# Editing a minibinder against a MarR family regulator

The target is a DNA-binding MarR family transcriptional regulator from Paenibacillus.

Target sequence: MHQKGLDHSIGFLLGATYRKLTNFFSARIKEFGLTPEQWAVLYRVREKDGLIQKEIADRAGKDKPTTTRILDSLEAKGFVTKRASEHDRRSFQVYITEQGRATADAIEPIEYSTMVEIAQVLSTEEYEQMTSLLKKLNEHAKGLIDQEKE

Starting binder sequence: SRRRRLLAVPARSFLRAQSLVTARYREALRRHDDDGGGDDDERREIVRFYSRLLRLIARYYSREFERILAQ

Folding the sequences together gives this model.
């Protein structure tokens, strides 16, 4: 039972597609001073102030060390601030700054129009099915990873 | 037309980005002036930041409109 190699692997196709789409988006927002990964973290901080690193990481689809490094970069740019958590001195709560909020407001419409442009090749139904399948696969992969840590 | 359809999304995107950032710029200046706005350096930094951000928005969308119109 052999596939025709990587061209039929879900993992390979997802990785190659992700790299192309993020490179495309990266070029559009580079002058705003953010990478796509930094944008994802800033977006989640804008959604809800006061989250700790772990909560932001989960909502951004990233591990905690990567998220902490990104938060350090956003803080250095003046887009977020950190406050010590009263409940856990090993974590900090993250808040968006006025400059961070303004930058996010500038980028979000670019991200939207980029997604519209990317999705031109798909019907509405194909887009909806693809997002549903990706969410399903992502949640299953999370469960497999969690089982291995037990 | 196809060209007109292609322009609609980036035009709405531009207006949204411009409107949101302009509103924040005016609010930032208003807050500074209300808080005892004699600090020229602080006001200059607000102006510098928002002016640059609005220029980046305009530049990005100008390039997008040019690309579409060249089709």

All structures and binding outcomes here are computed predictions, not measurements.

## The binder's second helix

What does proline in place of the binder's Leu53 do to binding? Predicted strength falls sharply. Leu53 nestles against the target's Phe32, Ala102 and Ala106, whereas the variant cannot be placed reliably. Proline probably disrupts the helix as well as removing a hydrophobic anchor, and the starting binder remains the working design.

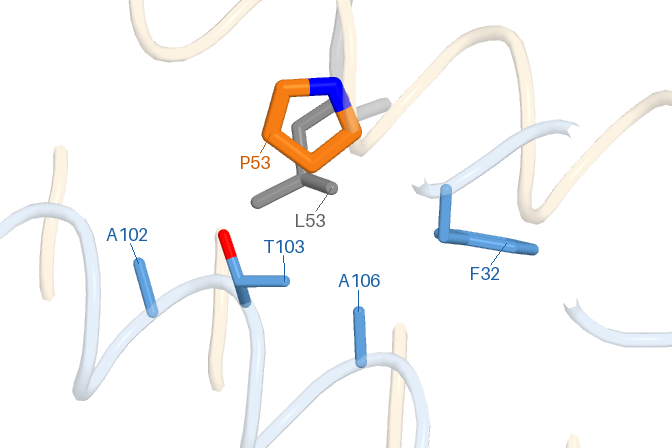
Proline replacing Leu53, overlaid on the earlier pose near Phe32, Ala102 and Ala106, with the old side chain gray, the new orange and target residues blue. Only one of the repeated predictions is pictured each time, with dashes for its possible hydrogen bonds; the discussion ignores those that don't recur across predictions.

Would histidine in place of Tyr60 make a stronger or weaker binder? Stronger, by prediction. Both rings lie against the target's Arg28 and Ile110, but the binder's Phe49 now reaches target Ala102, and its Leu53 reaches Thr103. The smaller ring may let the helix settle closer. His60 joins the working design.

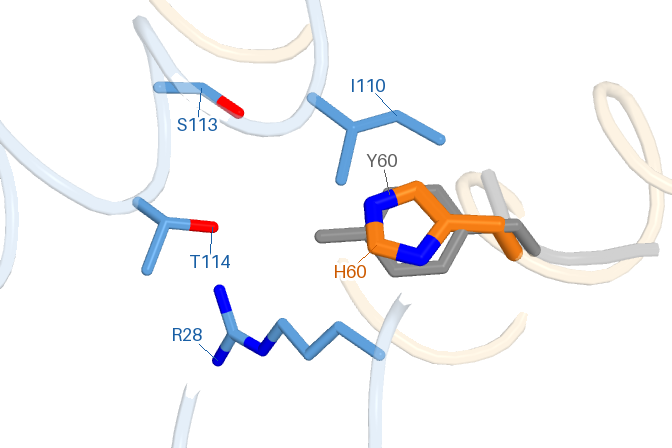
Histidine replacing Tyr60, near the target's Arg28 and Ile110.

## Along the first helix and its partners

What's the outcome of aspartate in place of Arg24? No meaningful shift is predicted. Arginine forms a salt bridge with the target's Asp105 and touches Ala102 and the similarly charged Arg101. Aspartate keeps the Ala102 contact but puts a negative charge near Asp105. The bridge appears dispensable, though with nothing gained, Arg24 stays.

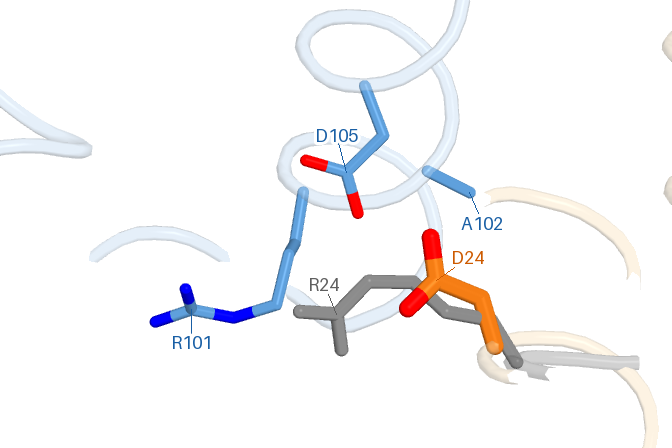
Aspartate replacing Arg24, near the target's Arg101, Ala102 and Asp105.

Is tyrosine in place of Arg5 likely to harm binding? Yes, the prediction is weaker. Arginine has no lasting target contact, tyrosine only grazes the target's Val116, and the binder's Phe49 leaves target Ala102. These small changes don't clearly explain the loss. The edit is dropped.

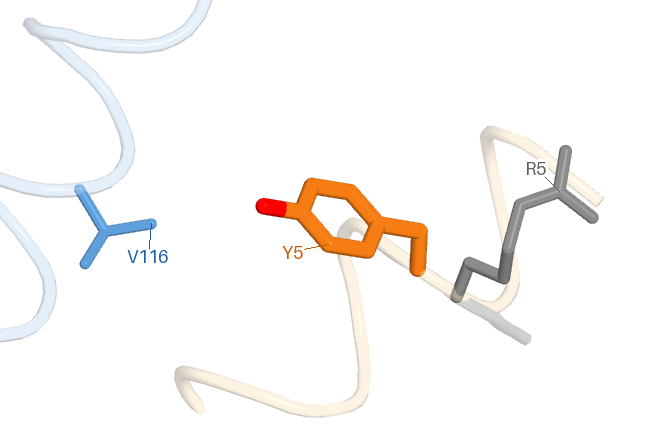
Tyrosine replacing Arg5, near the target's Val116.

How do threonine in place of Arg24 and phenylalanine in place of Leu56 affect binding? Predicted strength drops steeply, so neither is kept. Threonine retains only target Ala102, while phenylalanine meets the target's Glu31 and Phe32, as leucine does. The binder's Leu53 loses target Thr103, and its Phe49 moves from Ala102 to Phe79. Since position 24 tolerates aspartate, the bulky ring is the likelier cause, but it isn't tested alone.

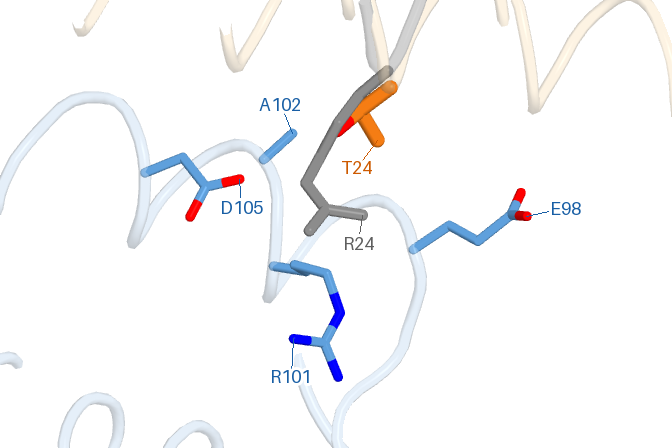
Threonine replacing Arg24, near the target's Arg101, Ala102 and Asp105.

With tryptophan in place of Arg12, is the binder stronger or weaker? Neither, as modelled. Arginine makes no consistent contact, and tryptophan rests against the target's Tyr112. This added aromatic contact seems to buy little, and the working design stands.

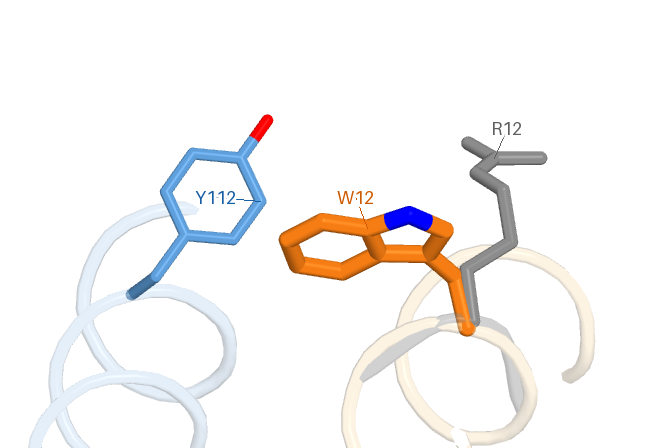
Tryptophan replacing Arg12, near the target's Tyr112.

What comes of asparagine in place of Ala17? A reduction in predicted binding, so alanine stays. Asparagine keeps alanine's contact with target Pro109 and adds a hydrogen bond to the backbone of Ala106. However, the binder's Val9 loses target Ser113 and Val116, and its Ser13 loses a hydrogen bond to the Pro109 backbone. The larger side chain probably levers the start of the helix away.

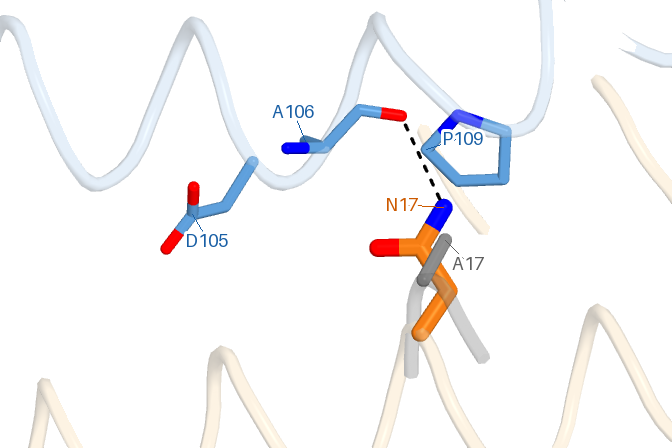
Asparagine replacing Ala17, near the target's Asp105, Ala106 and Pro109.

Would isoleucine in place of Asp33 hurt? No, it is predicted to be neutral, and it isn't adopted. Neither residue engages the target. A hydrogen bond appears between the binder's Glu45 and target Gln99, with no evident benefit.

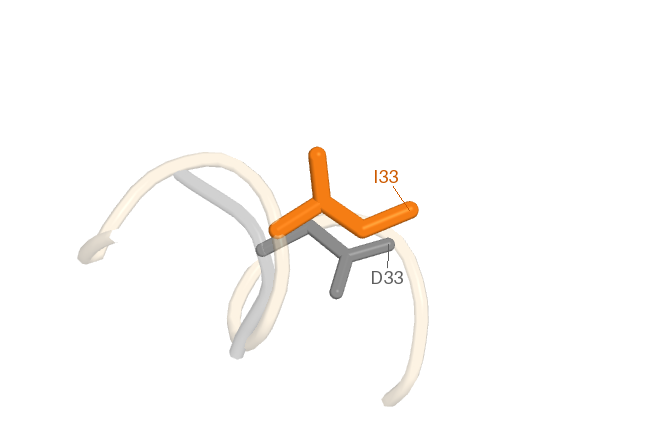
Isoleucine replacing Asp33, with no target residue close enough to draw.

What is the impact of phenylalanine in place of Arg16 with methionine in place of Arg59? Computed binding strength decreases, and both are discarded. Phenylalanine preserves arginine's contact with target Pro109, but methionine trades a salt bridge with target Glu31 for a glancing touch. Losing that charge pair is a plausible cause, though the edits aren't separated.

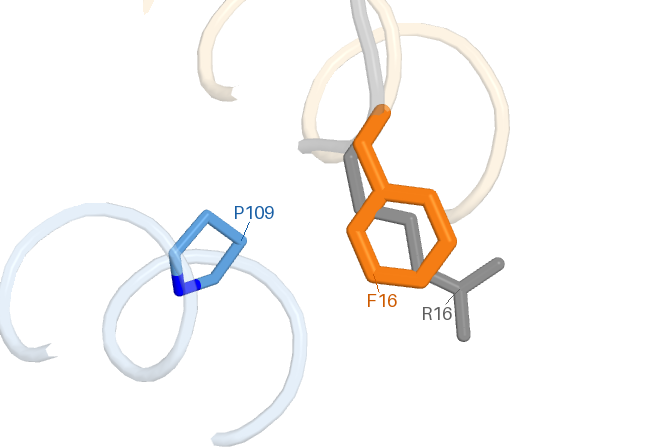
Phenylalanine replacing Arg16, near the target's Pro109.

Do phenylalanine in place of Ala17 and leucine in place of Glu45 make a stronger or weaker binder? Much weaker, by prediction, so neither stays. Leucine loses glutamate's faint contact with target Gln99. Phenylalanine spreads from target Pro109 onto Asp105 and Ala106, while the binder's Val9 contacts and Ser13 hydrogen bond give way, as with asparagine. That repetition suggests crowding at position 17, although leucine may contribute.

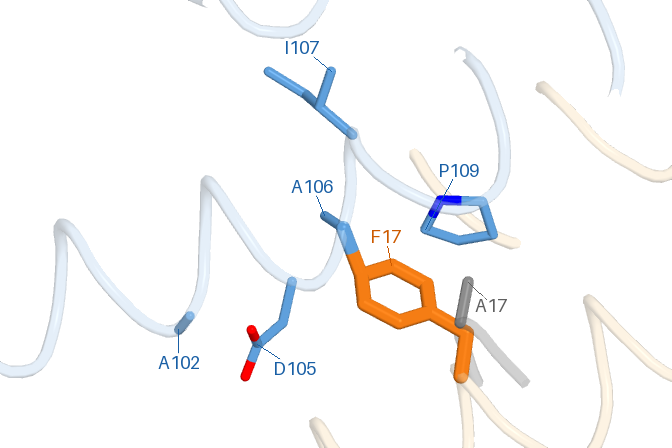
Phenylalanine replacing Ala17, near the target's Asp105, Ala106 and Pro109.

What's the result of alanine in place of Val9 with leucine in place of Val21? A predicted reduction, and both valines remain. Alanine gives up the target's Tyr112, Ser113 and Val116, while leucine extends from target Ala106 to Ala102. The binder's Ser13 and Arg16 also release target Pro109. A lost anchor at 9 or extra bulk at 21 could each lift the helix.

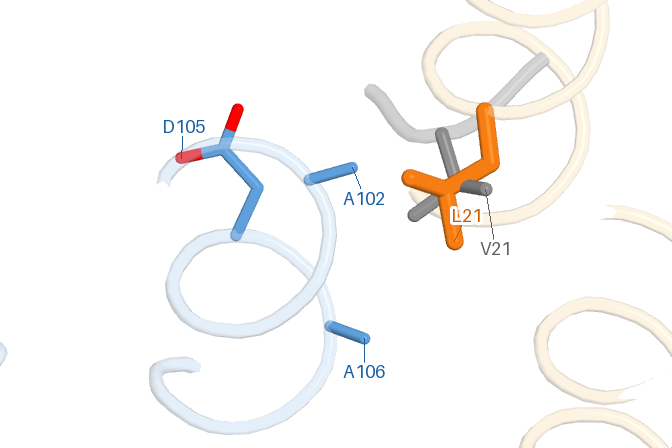
Leucine replacing Val21, near the target's Ala102, Asp105 and Ala106.

## The charged rim and the binder's tail

Are lysines in place of Arg24 and Leu56 likely to be harmful? Yes, modelled binding weakens, and the pair is dropped. Lys24 keeps the salt bridge to target Asp105. Lys56 still meets target Glu31 and Phe32, adding a hydrogen bond to the Glu31 backbone, but the binder's Phe49 and Leu53 lose target Ala102 and Thr103, respectively. A charge may suit the Phe32 patch less than leucine does, though neither edit is isolated.

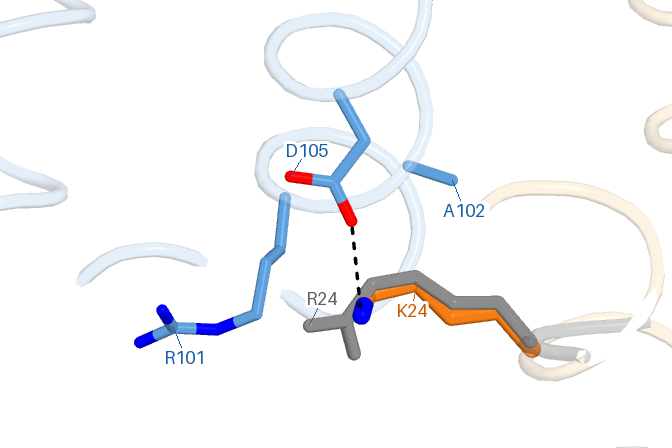
Lysine replacing Arg24, near the target's Arg101, Ala102 and Asp105.

How does leucine in place of Gln71 change binding? Predicted strength is unaffected. This terminal position stays clear of the target with either side chain, and glutamine is retained.

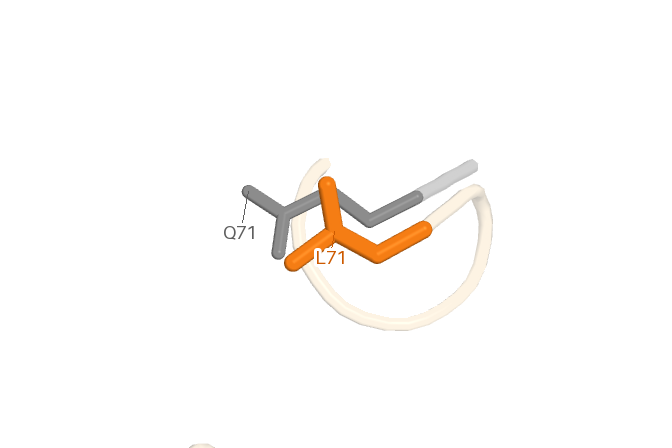
Leucine replacing Gln71, with no target residue close enough to draw.

Is the binder stronger or weaker with lysine in place of Arg67? The prediction is comparable to before, so arginine stays. Lysine loses the salt bridge to target Glu117 and remains near the positive Arg28. This peripheral bridge seems to matter little.

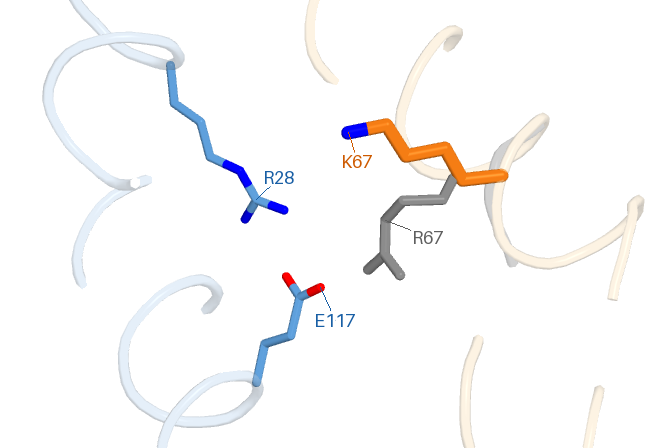
Lysine replacing Arg67, near the target's Arg28 and Glu117.

## The surface around the target's Pro109

What follows from alanines in place of Ser13 and Glu45? A reduction in computed binding, so both are set aside. Ala13 still touches target Pro109 but lacks the hydroxyl that bonds to its backbone. Ala45 loses a marginal contact with target Gln99. The missing hydrogen bond is the more obvious suspect, but the paired edits leave that uncertain.

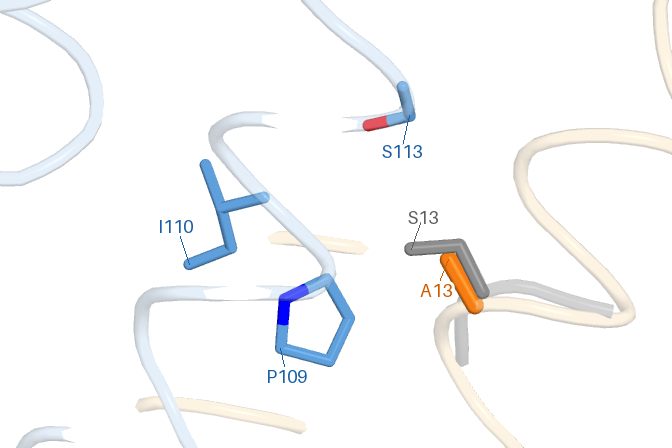
Alanine replacing Ser13, near the target's Pro109, Ile110 and Ser113.

Is tyrosine in place of Ser13 likely to hurt? Yes, predicted binding declines, and serine stays. Tyrosine covers the target's Pro109, Tyr112 and Ser113, but the backbone hydrogen bond disappears and the binder's Val9 loses Ser113. As with alanine, serine's short, well-placed hydroxyl seems to be what is missing.

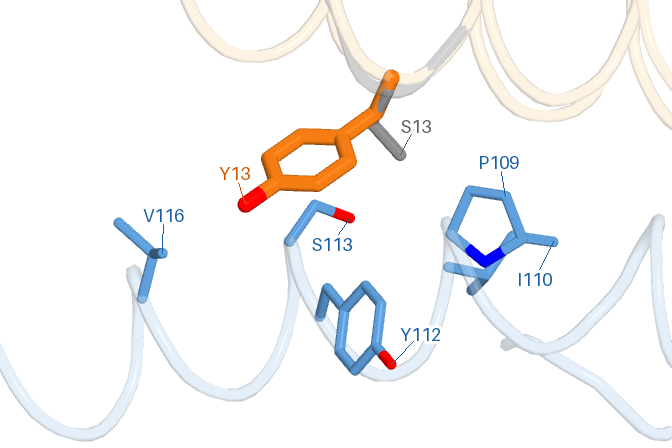
Tyrosine replacing Ser13, near the target's Pro109, Tyr112 and Ser113.

What do lysine in place of Val21 and alanine in place of Glu64 do to binding? Predicted strength decreases, and neither is carried forward. Lysine swaps valine's contact with target Ala106 for a salt bridge to Asp105, near the positive Arg46. Alanine forfeits the bridge to target Arg28. The binder changes position, gaining contacts with the target's Glu108, Tyr112 and Tyr127 but losing its Val9 contacts and Ser13 hydrogen bond. Either edit could be responsible.

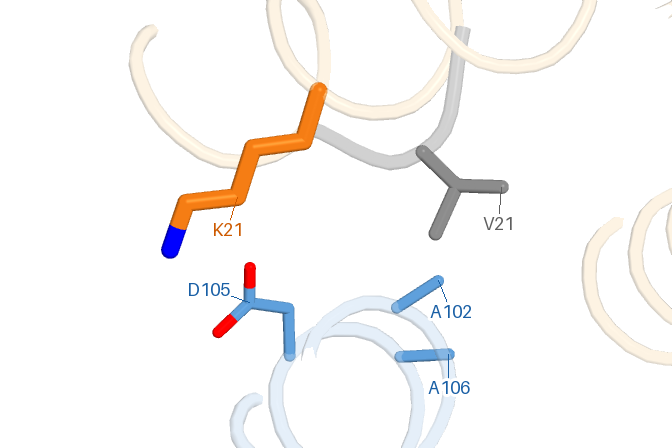
Lysine replacing Val21, near the target's Ala102, Asp105 and Ala106.

Would glycine in place of Ala17 with aspartate in place of Ala58 be stronger or weaker? Stronger, as modelled, and both enter the working design. Glycine only brushes the target's Asp105 and Pro109, where alanine sits against Pro109. Position 58 is away from the target with either residue. Relief of crowding would fit the larger substitutions at 17, but the contacts show no clear gain and glycine cannot take sole credit.

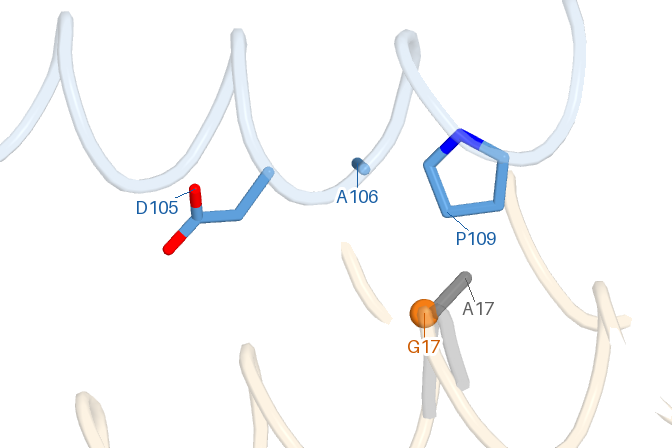
Glycine replacing Ala17, near the target's Asp105, Ala106 and Pro109.

## What this target wants

The best design combines Gly17, His60 and Asp58. It is predicted to bind far better than the start, with a confidently modelled interface.

Final binder sequence: SRRRRLLAVPARSFLRGQSLVTARYREALRRHDDDGGGDDDERREIVRFYSRLLRLIDRHYSREFERILAQ

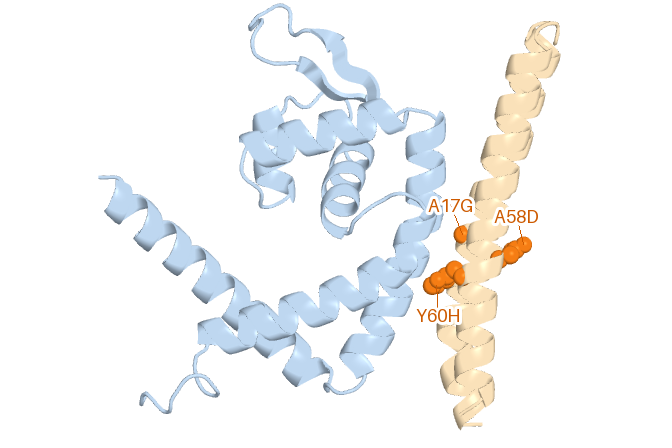
The final complex, with the target pale blue, the binder pale orange and side chains that differ from the start as orange spheres.

The predictions favor a close fit over extra contacts. On the binder's first helix, that means valine at 9 against target Tyr112, Ser113 and Val116, serine at 13 bonding to the Pro109 backbone, a tiny residue at 17 and probably a compact hydrophobic one at 21.

On the second helix, they favor hydrophobic Leu53, Leu56 and Ile57 around target Phe32, and histidine over tyrosine at 60, beside target Arg28 and Ile110. The binder's Arg59 and Glu64, paired with target Glu31 and Arg28, look worth keeping, though each is changed only alongside another edit. The salt bridges from binder positions 24 and 67 appear optional.

The predictions argue against proline at 53, bulk at 13 or 17, tyrosine at 5 and, less certainly, a ring or positive charge at 56.